# Designing a minibinder for a thioredoxin family protein

The target is a thioredoxin family protein from Bacillales. Its binding site combines a largely hydrophobic patch, formed by a helix and nearby loops and strand, with a rim of polar side chains. The binder is a helical protein of 91 residues.

Target sequence: MKVEVITSGIEGCPSCKRSVELVKSVLREFSDTEFGEINALEEIDRIQDLGFVSAGAVVIDGKVEFSSTPKEKALRKKLEKLRIRI

Starting binder: PNELEREREEFRRKYGNKDSRKHQAAYFFFDIFFSIASEEDPKDVREFIRLIEELAEGKATKRSIRELRELLKRYSPRFVRLLDKILKYFQ

The two are predicted to dock like this:
């Protein structure tokens, strides 16, 4: 299961930092997970192909599961649900 | 509370409702700028809204784009780079 965070590539992006820290922290609790970033300065075309998203959005196995920075409880619940299905 | 969050919601409603590559690009860029600038200078957020709406509506001029670059440069050269990468979506 690959979990990616959309980041702006801009220093001081609070939603980027918050989401990256949250996702990394929560993923420590899940086995067989991989973390990545989708940086807007390098992958803007990919981000636009994903639809209406904000920096801090969370993409899991290529699907936008959170269109902006998630809350911790919502992220845990989503990962538990997806882990059970896989 | 506040007027700035209301302005954010108005922008999201206006540009988040239609399947349009222009609106999608404006939406993404606005949320980045808002997240960075809203705590520093609310006037910059309002200026950005005016300028990005000109882009999203196909009304931007060379002067408008220059004004937007100067605004973004005050925050980061990387913002200017991001603008340059998304300009193709407003053509």
């Amino acid at each position: 299961m690959k979990v990616e965070v959309i980041t702006s590539g801009i220093e001081g992006c609070p939603s980027c930092k918050r989401s990256v820290e949250l996702v990394k922290s929560v993923l420590r609790e899940f086995s067989d997970t991989e973390f990545g970033e989708i940086n807007a300065l390098e992958e803007i075309d990919r981000i636009q192909d994903l639809g209406f998203v904000s920096a801090g959005a969370v993409v899991i196995d290529g699907k936008v599961e959170f269109s902006s920075t998630p809350k911790e409880k919502a992220l845990r619940k989503k990962l538990e649900k997806l882990r059970i299905r896989i | 509370p506040n007027e700035l969050e209301r302005e954010r919601e108005e922008f999201r409603r206006k540009y988040g409702n239609k399947d349009s590559r222009k609106h999608q690009a404006a939406y993404f860029f606005f949320d980045i700028f808002f997240s960075i600038a809203s705590e520093e200078d609310p006037k910059d957020v309002r200026e950005f809204i005016r300028l990005i709406e000109e882009l999203a509506e196909g009304k931007a001029t060379k002067r408008s784009i220059r004004e937007l670059r100067e605004l973004l440069k005050r925050y980061s050269p990387r913002f200017v780079r991001l603008l340059d990468k998304i300009l193709k979506y407003f053509q």

The binder's helix 2 lies across the target from Cys13 to Phe52, while helix 5 covers target Ile10, Leu41 and Asp45. All structures and outcomes here are computed, and none has been tested experimentally. Each mutant carries swaps in the binder and is compared with the parent sequence, the best design up to that point.

## 1. Q24N and I32V

This mutant is predicted to be neutral, so the parent sequence stays. The shorter Asn24 loses the hydrogen bonds to target Gln48 but still meets Phe52, while Val32 adds a contact with target Ile10. Either those bonds matter little or the gains offset them.

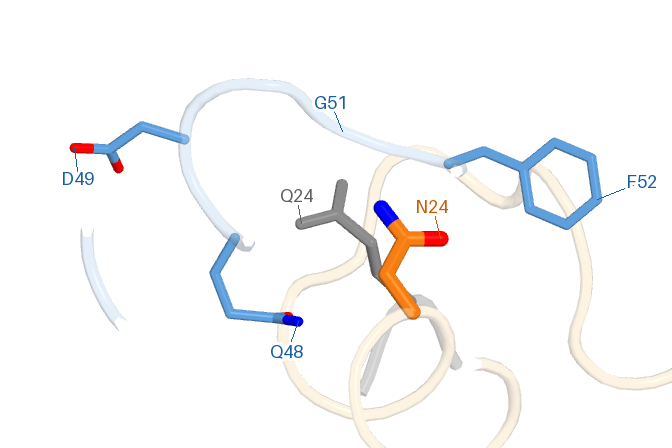
Q24N beside target Gln48 and Phe52, with the old side chain gray, the new one orange and target residues blue. Each close-up shows one of several predicted models, with close polar atoms joined by dashes; the description keeps to bonds found in a majority of the models.

## 2. F28M and R78N

Together these swaps are computed to be unfavorable. The binder's Phe28 sits among target Ile6, Ala40, Ile44, Ile47, Val53 and Ser54, whereas the slimmer methionine reaches only Ile44. Asn78 adds a hydrogen bond to target Glu11, apparently too little to repay the lost packing.

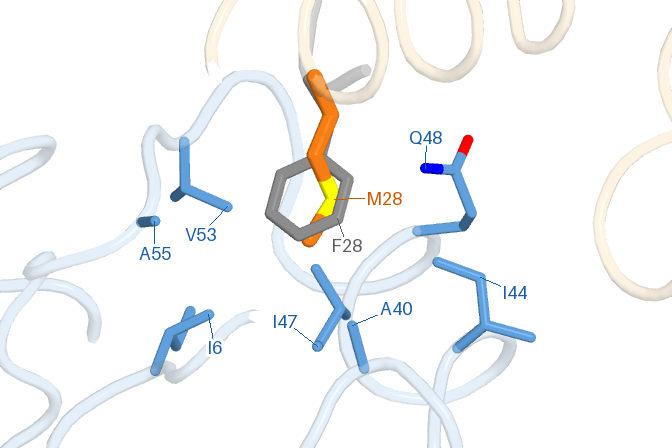
F28M near target Ile6, Ile44, Ile47 and Val53.

## 3. Y15W, S35Y and Y89T

These swaps are predicted to be very harmful. The binder's Tyr89 originally hydrogen-bonds to target Asp45 and rests against Gln48, while its Tyr15 and Ser35 only graze the target. The mutant cannot be placed reliably, so the cause remains open.

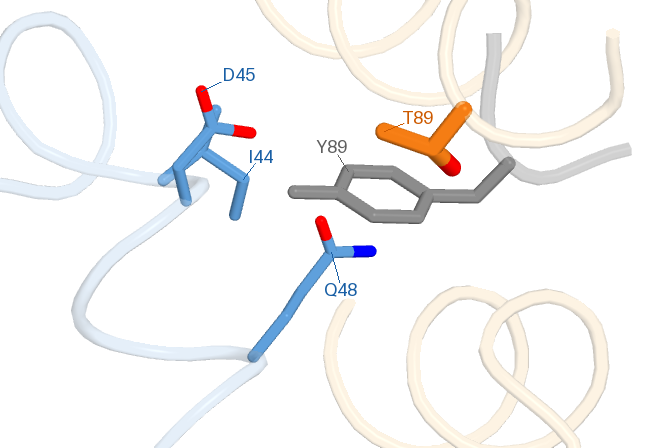
Y89T near target Ile44, Asp45 and Gln48.

## 4. F28M and K88Y

This pair is predicted to diminish binding sharply. Of the hydrophobic pocket that Phe28 filled, Met28 touches only target Ile47. Uncharged Tyr88 also gives up the lysine's salt bridge to target Asp45, which may compound the damage.

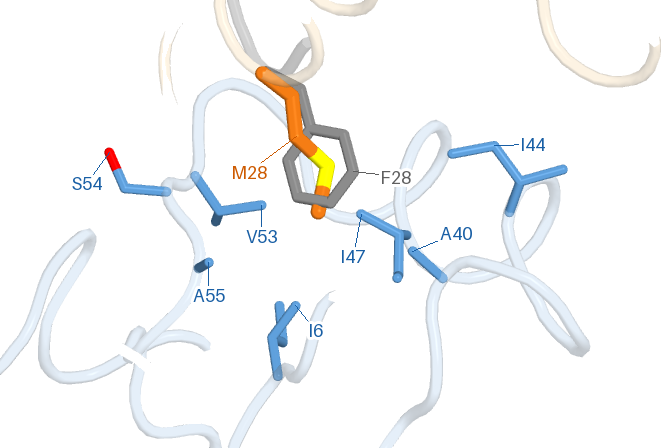
F28M among target Ile6, Ala40, Ile44 and Ile47.

## 5. H23Y, L82M and Y89N

The predicted effect is strongly deleterious. Met82 trades target Ala40 for Ile10, and position 23 remains peripheral. Asn89 hydrogen-bonds to target Gln48 instead of Asp45, and the binder's Lys88 loses its salt bridge. Helix 5 may be less well anchored, even though binder Arg21 now pairs with Asp45.

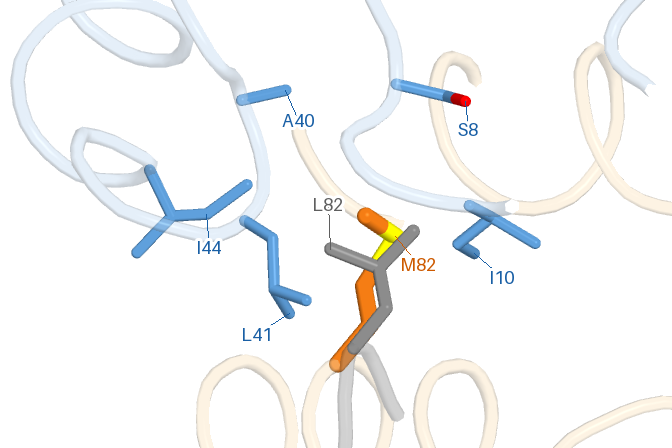
L82M near target Ile10, Ala40 and Leu41.

## 6. F28E, S76D and K85I

This mutant is computed to be highly unfavorable, and its position on the target is uncertain. Glu28 would put a charge in the hydrophobic pocket, Asp76 could repel target Glu11, and Ile85 cannot make the lysine's side-chain hydrogen bond to the backbone of target Leu41. Any of these could contribute.

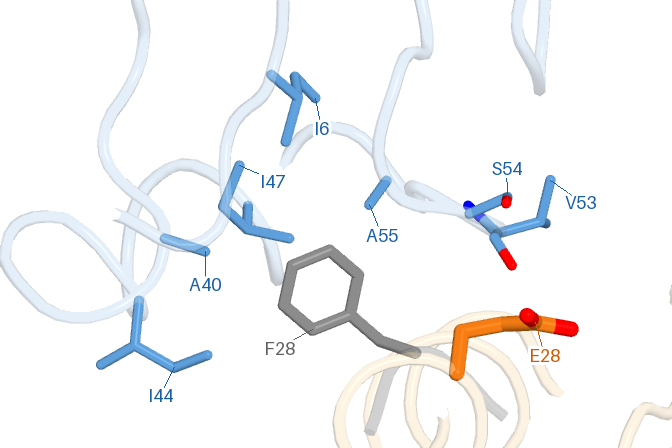
F28E with target Ile6, Ile44, Ile47 and Val53.

## 7. R21Y and R78I

The prediction for this pair is harmful. Tyr21 exchanges a salt bridge with target Asp49 for contacts with Gln48. Ile78 gains packing against target Ile10 but loses the hydrogen bond to the Gly9 backbone. Removing two positive charges near an acidic surface may be part of the cost.

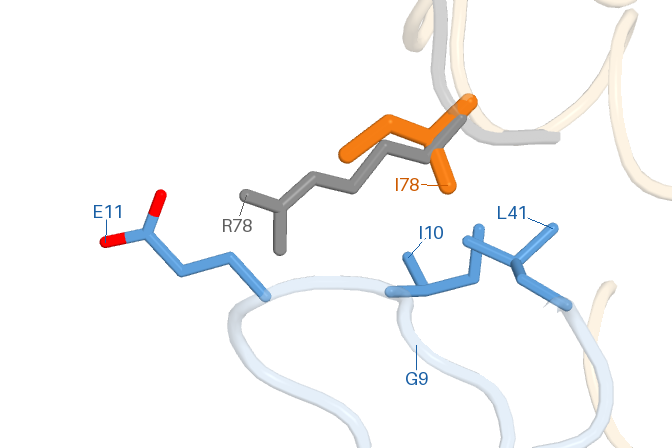
R78I near target Gly9, Ile10 and Leu41.

## 8. F28L and F79Q

These swaps are predicted to diminish binding greatly, and no dependable complex emerges. Leucine is hydrophobic but may be too small for the pocket around target Ile47. Glutamine, meanwhile, replaces a ring that covered target Ile10 with a polar group.

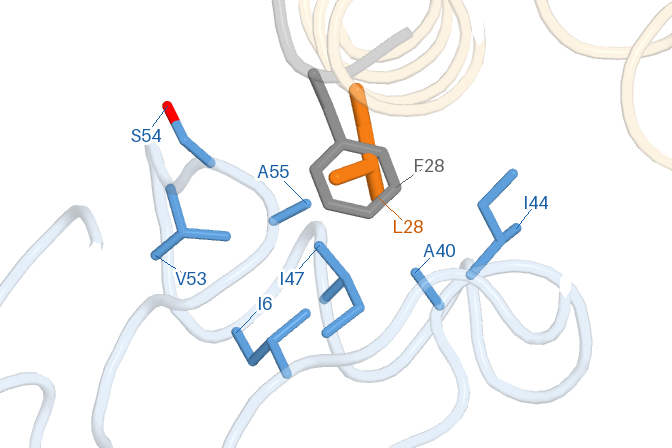
F28L with target Ile6, Ala40, Ile44 and Ile47.

## 9. F79W and R81Q

This combination is computed to be unfavorable. The larger Trp79 still meets only target Ile10, and Gln81 hardly reaches the target's Leu41, against which the arginine lay. Added bulk appears to buy nothing while the shorter side chain loses contact.

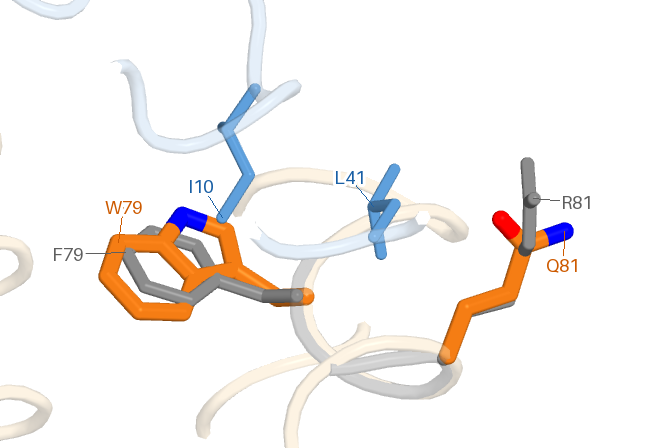
F79W and R81Q beside target Ile10 and Leu41.

## 10. Q24N, R78K and F79L

The three swaps are predicted to be beneficial, and the mutant becomes the parent sequence. Lys78 gives up the hydrogen bond to target Gly9 but lays its aliphatic stem against Ile10 as well as Leu41. Leu79 keeps the Ile10 contact, and Asn24 rests on target Gly51 and Phe52. Since Q24N appeared in a neutral mutant, a better fit of helix 5 around Ile10 is a plausible explanation, though no swap is isolated.

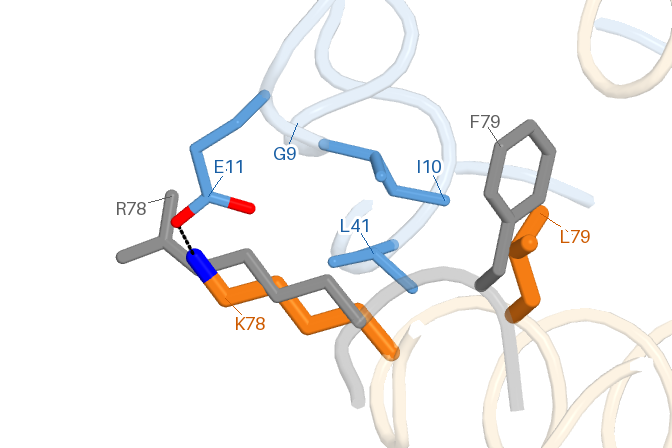
R78K and F79L near target Gly9, Ile10 and Leu41.

## 11. Y27W and S35N

This pair is predicted to boost binding, and both swaps are carried forward. Trp27 stays against target Phe52 and adds a hydrogen bond to Ser54. Where Ser35 bonded to the backbone of target Gly12, Asn35 reaches Cys13 and Pro14 and hydrogen-bonds to Ser15. Both broaden the contact made by helix 2, so either may contribute.

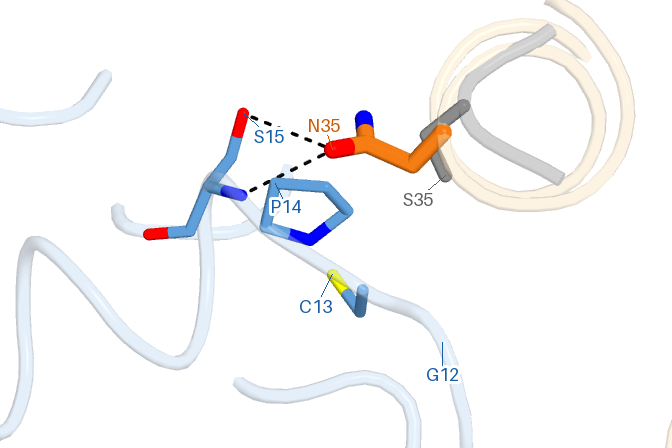
S35N beside target Gly12, Cys13, Pro14 and Ser15.

## 12. I36P and L79I

The mutant is predicted to be strongly deleterious. Ile79 still touches target Ile10, but Pro36 no longer does, and neighboring Asn35 loses part of its hold on target Cys13 and Ser15. Proline lacks a backbone amide hydrogen and may distort this part of helix 2.

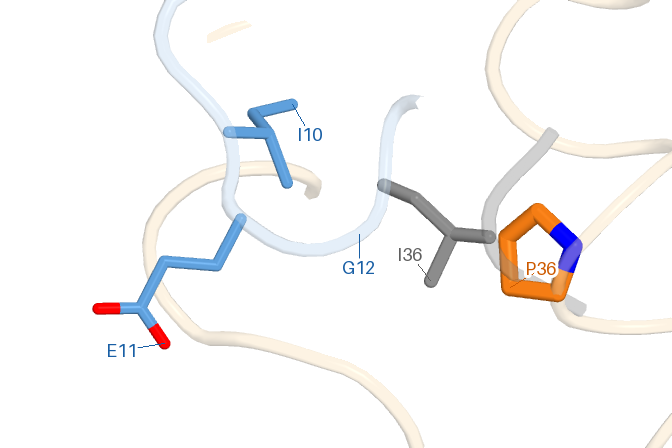
I36P near target Ile10, Glu11 and Gly12.

## 13. A25F and S76V

These swaps are computed to be very unfavorable. Phe25 lies against target Ile44 and Gln48, but the binder's Phe28 and Leu82 both lose Ile44, suggesting that the new ring crowds them out. Position 76 goes from a marginal contact with target Ile10 to none that persists.

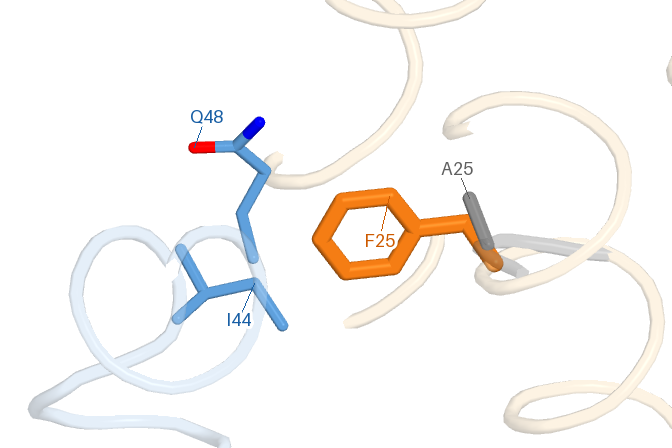
A25F beside target Ile44 and Gln48.

## 14. D31S, N35I and L82I

A large drop in binding is predicted. Ser31 preserves the contacts with target Ser54 and Ala55. Ile35 loses target Pro14 and the hydrogen bonds to Ser15, while Ile82 shifts from target Ala40 and Ile44 to Ile10 and Leu41. Isoleucine branches close to the backbone and may fit these helical sites poorly.

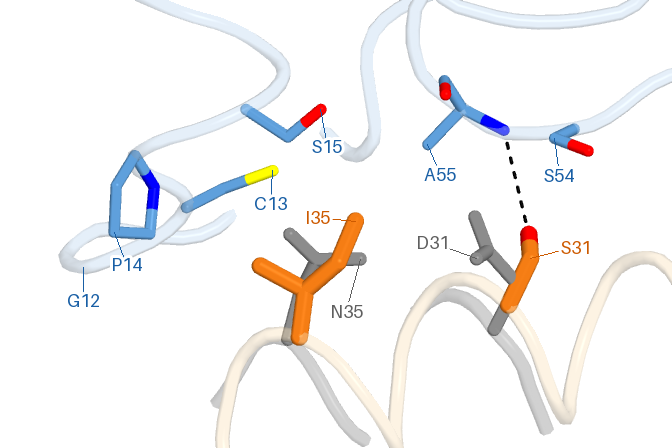
N35I and D31S near target Cys13, Pro14, Ser15 and Ser54.

## 15. W27I and Y89K

This pair is predicted to be very harmful. Ile27 keeps target Phe52 but cannot hydrogen-bond to Ser54, and the binder's Asn35 slips from Cys13 and Pro14. Lys89 forms a salt bridge with target Asp45, which apparently does not make up for removing two aromatic side chains.

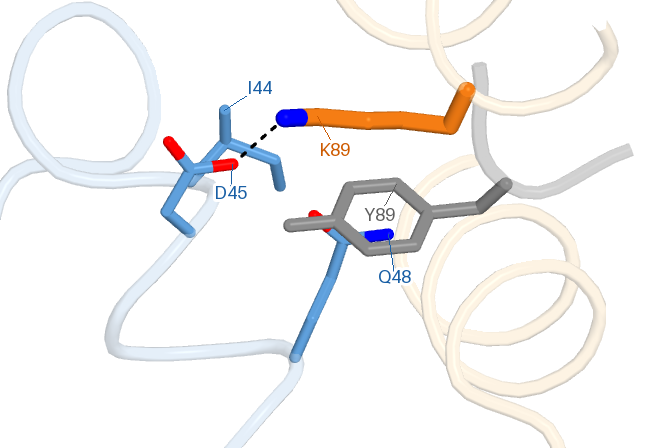
Y89K near target Ile44, Asp45 and Gln48.

## 16. R21V, A25G and F28M

The computed result is highly unfavorable. Met28 retains only target Ile47 and Val53, again leaving much of the pocket untouched. Gly25 loses the backbone hydrogen bond to target Gln48 and may loosen the helix, while position 21 only skims Gln48 before and after.

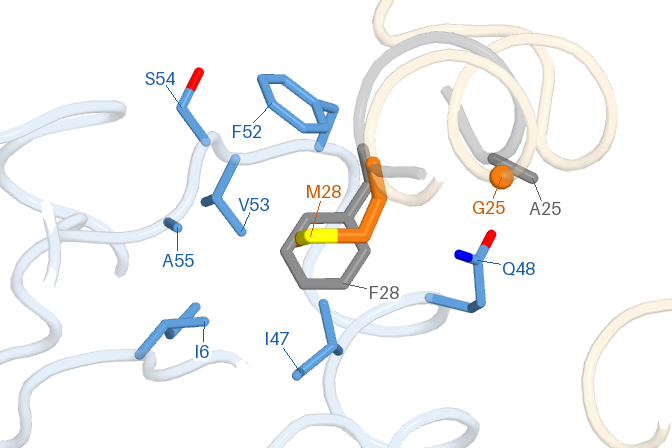
F28M and A25G near target Ile47, Gln48 and Val53.

## 17. N24L, A25Q and R81H

These swaps are predicted to diminish binding severely. Leu24 keeps target Gly51 and Phe52, Gln25 adds contact with Ile44 and Gln48, and His81 largely withdraws from Leu41. The contacts do not explain so large a loss, though position 25 may have little room.

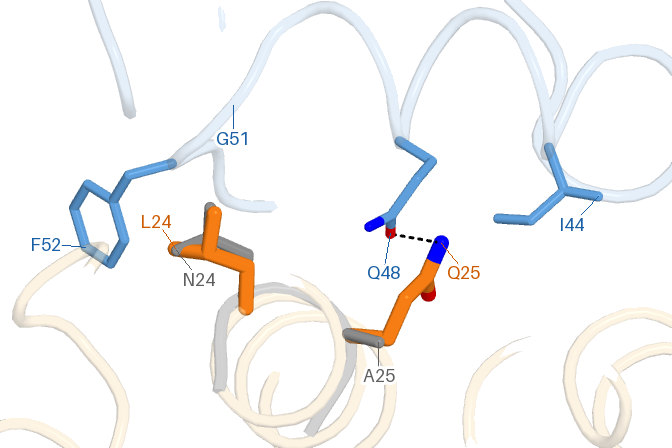
N24L and A25Q near target Ile44, Gln48, Gly51 and Phe52.

## 18. P1G and N35M

This mutant is predicted to be helpful and replaces the parent sequence. Met35 gives up the hydrogen bonds to target Ser15 and lies along Cys13, Pro14 and Ser15, a surface that its flexible, nonpolar chain may suit. Position 1 makes no lasting target contact, so Met35 is the likelier source of the gain, although it is not tested alone.

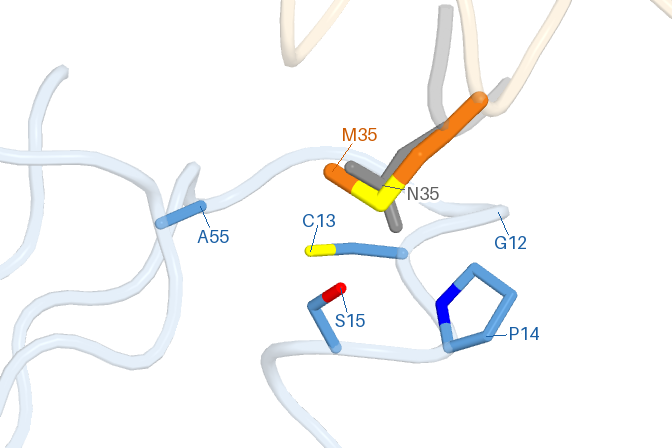
N35M beside target Cys13, Pro14 and Ser15.

## What the target wants from a binder

The best design overall is mutant 18, which carries P1G, Q24N, Y27W, S35M, R78K and F79L relative to the start. It is predicted to be far better than the starting binder, with a confidently modelled interface.

Final binder: GNELEREREEFRRKYGNKDSRKHNAAWFFFDIFFMIASEEDPKDVREFIRLIEELAEGKATKRSIRELRELLKRYSPKLVRLLDKILKYFQ

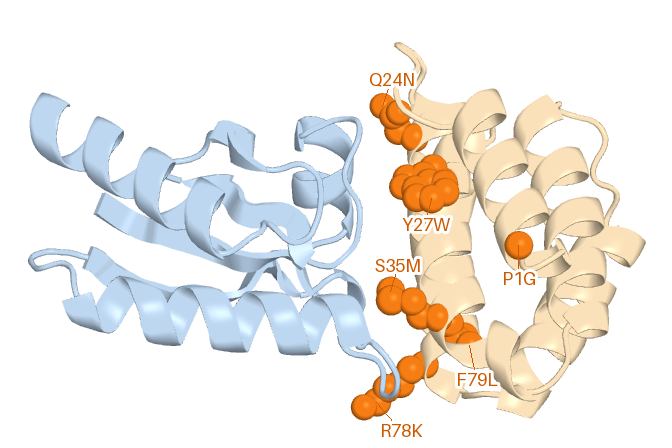
The final complex, with the target pale blue, the binder pale orange and the side chains that differ from the start as orange spheres.

The predictions favor phenylalanine at binder position 28, filling the pocket lined by target Ile6, Ala40, Ile44, Ile47 and Val53. Along the same helix, they favor tryptophan at 27 against target Phe52 and Ser54, a small alanine at 25, and methionine at 35 over target Cys13 to Ser15.

On helix 5, the favored design covers target Ile10, Ala40, Leu41 and Ile44 with Leu79, Leu82, Ile86 and the stems of Lys78 and Lys85. At the acidic rim, binder Lys88 and Tyr89 engage Asp45, and Arg21 pairs with Asp49.

The predictions argue against smaller or charged residues at 28, bulk or glycine at 25, proline at 36 and removal of Tyr89. Because every mutant combines swaps, these preferences are inferences, best supported at positions where different mutants agree.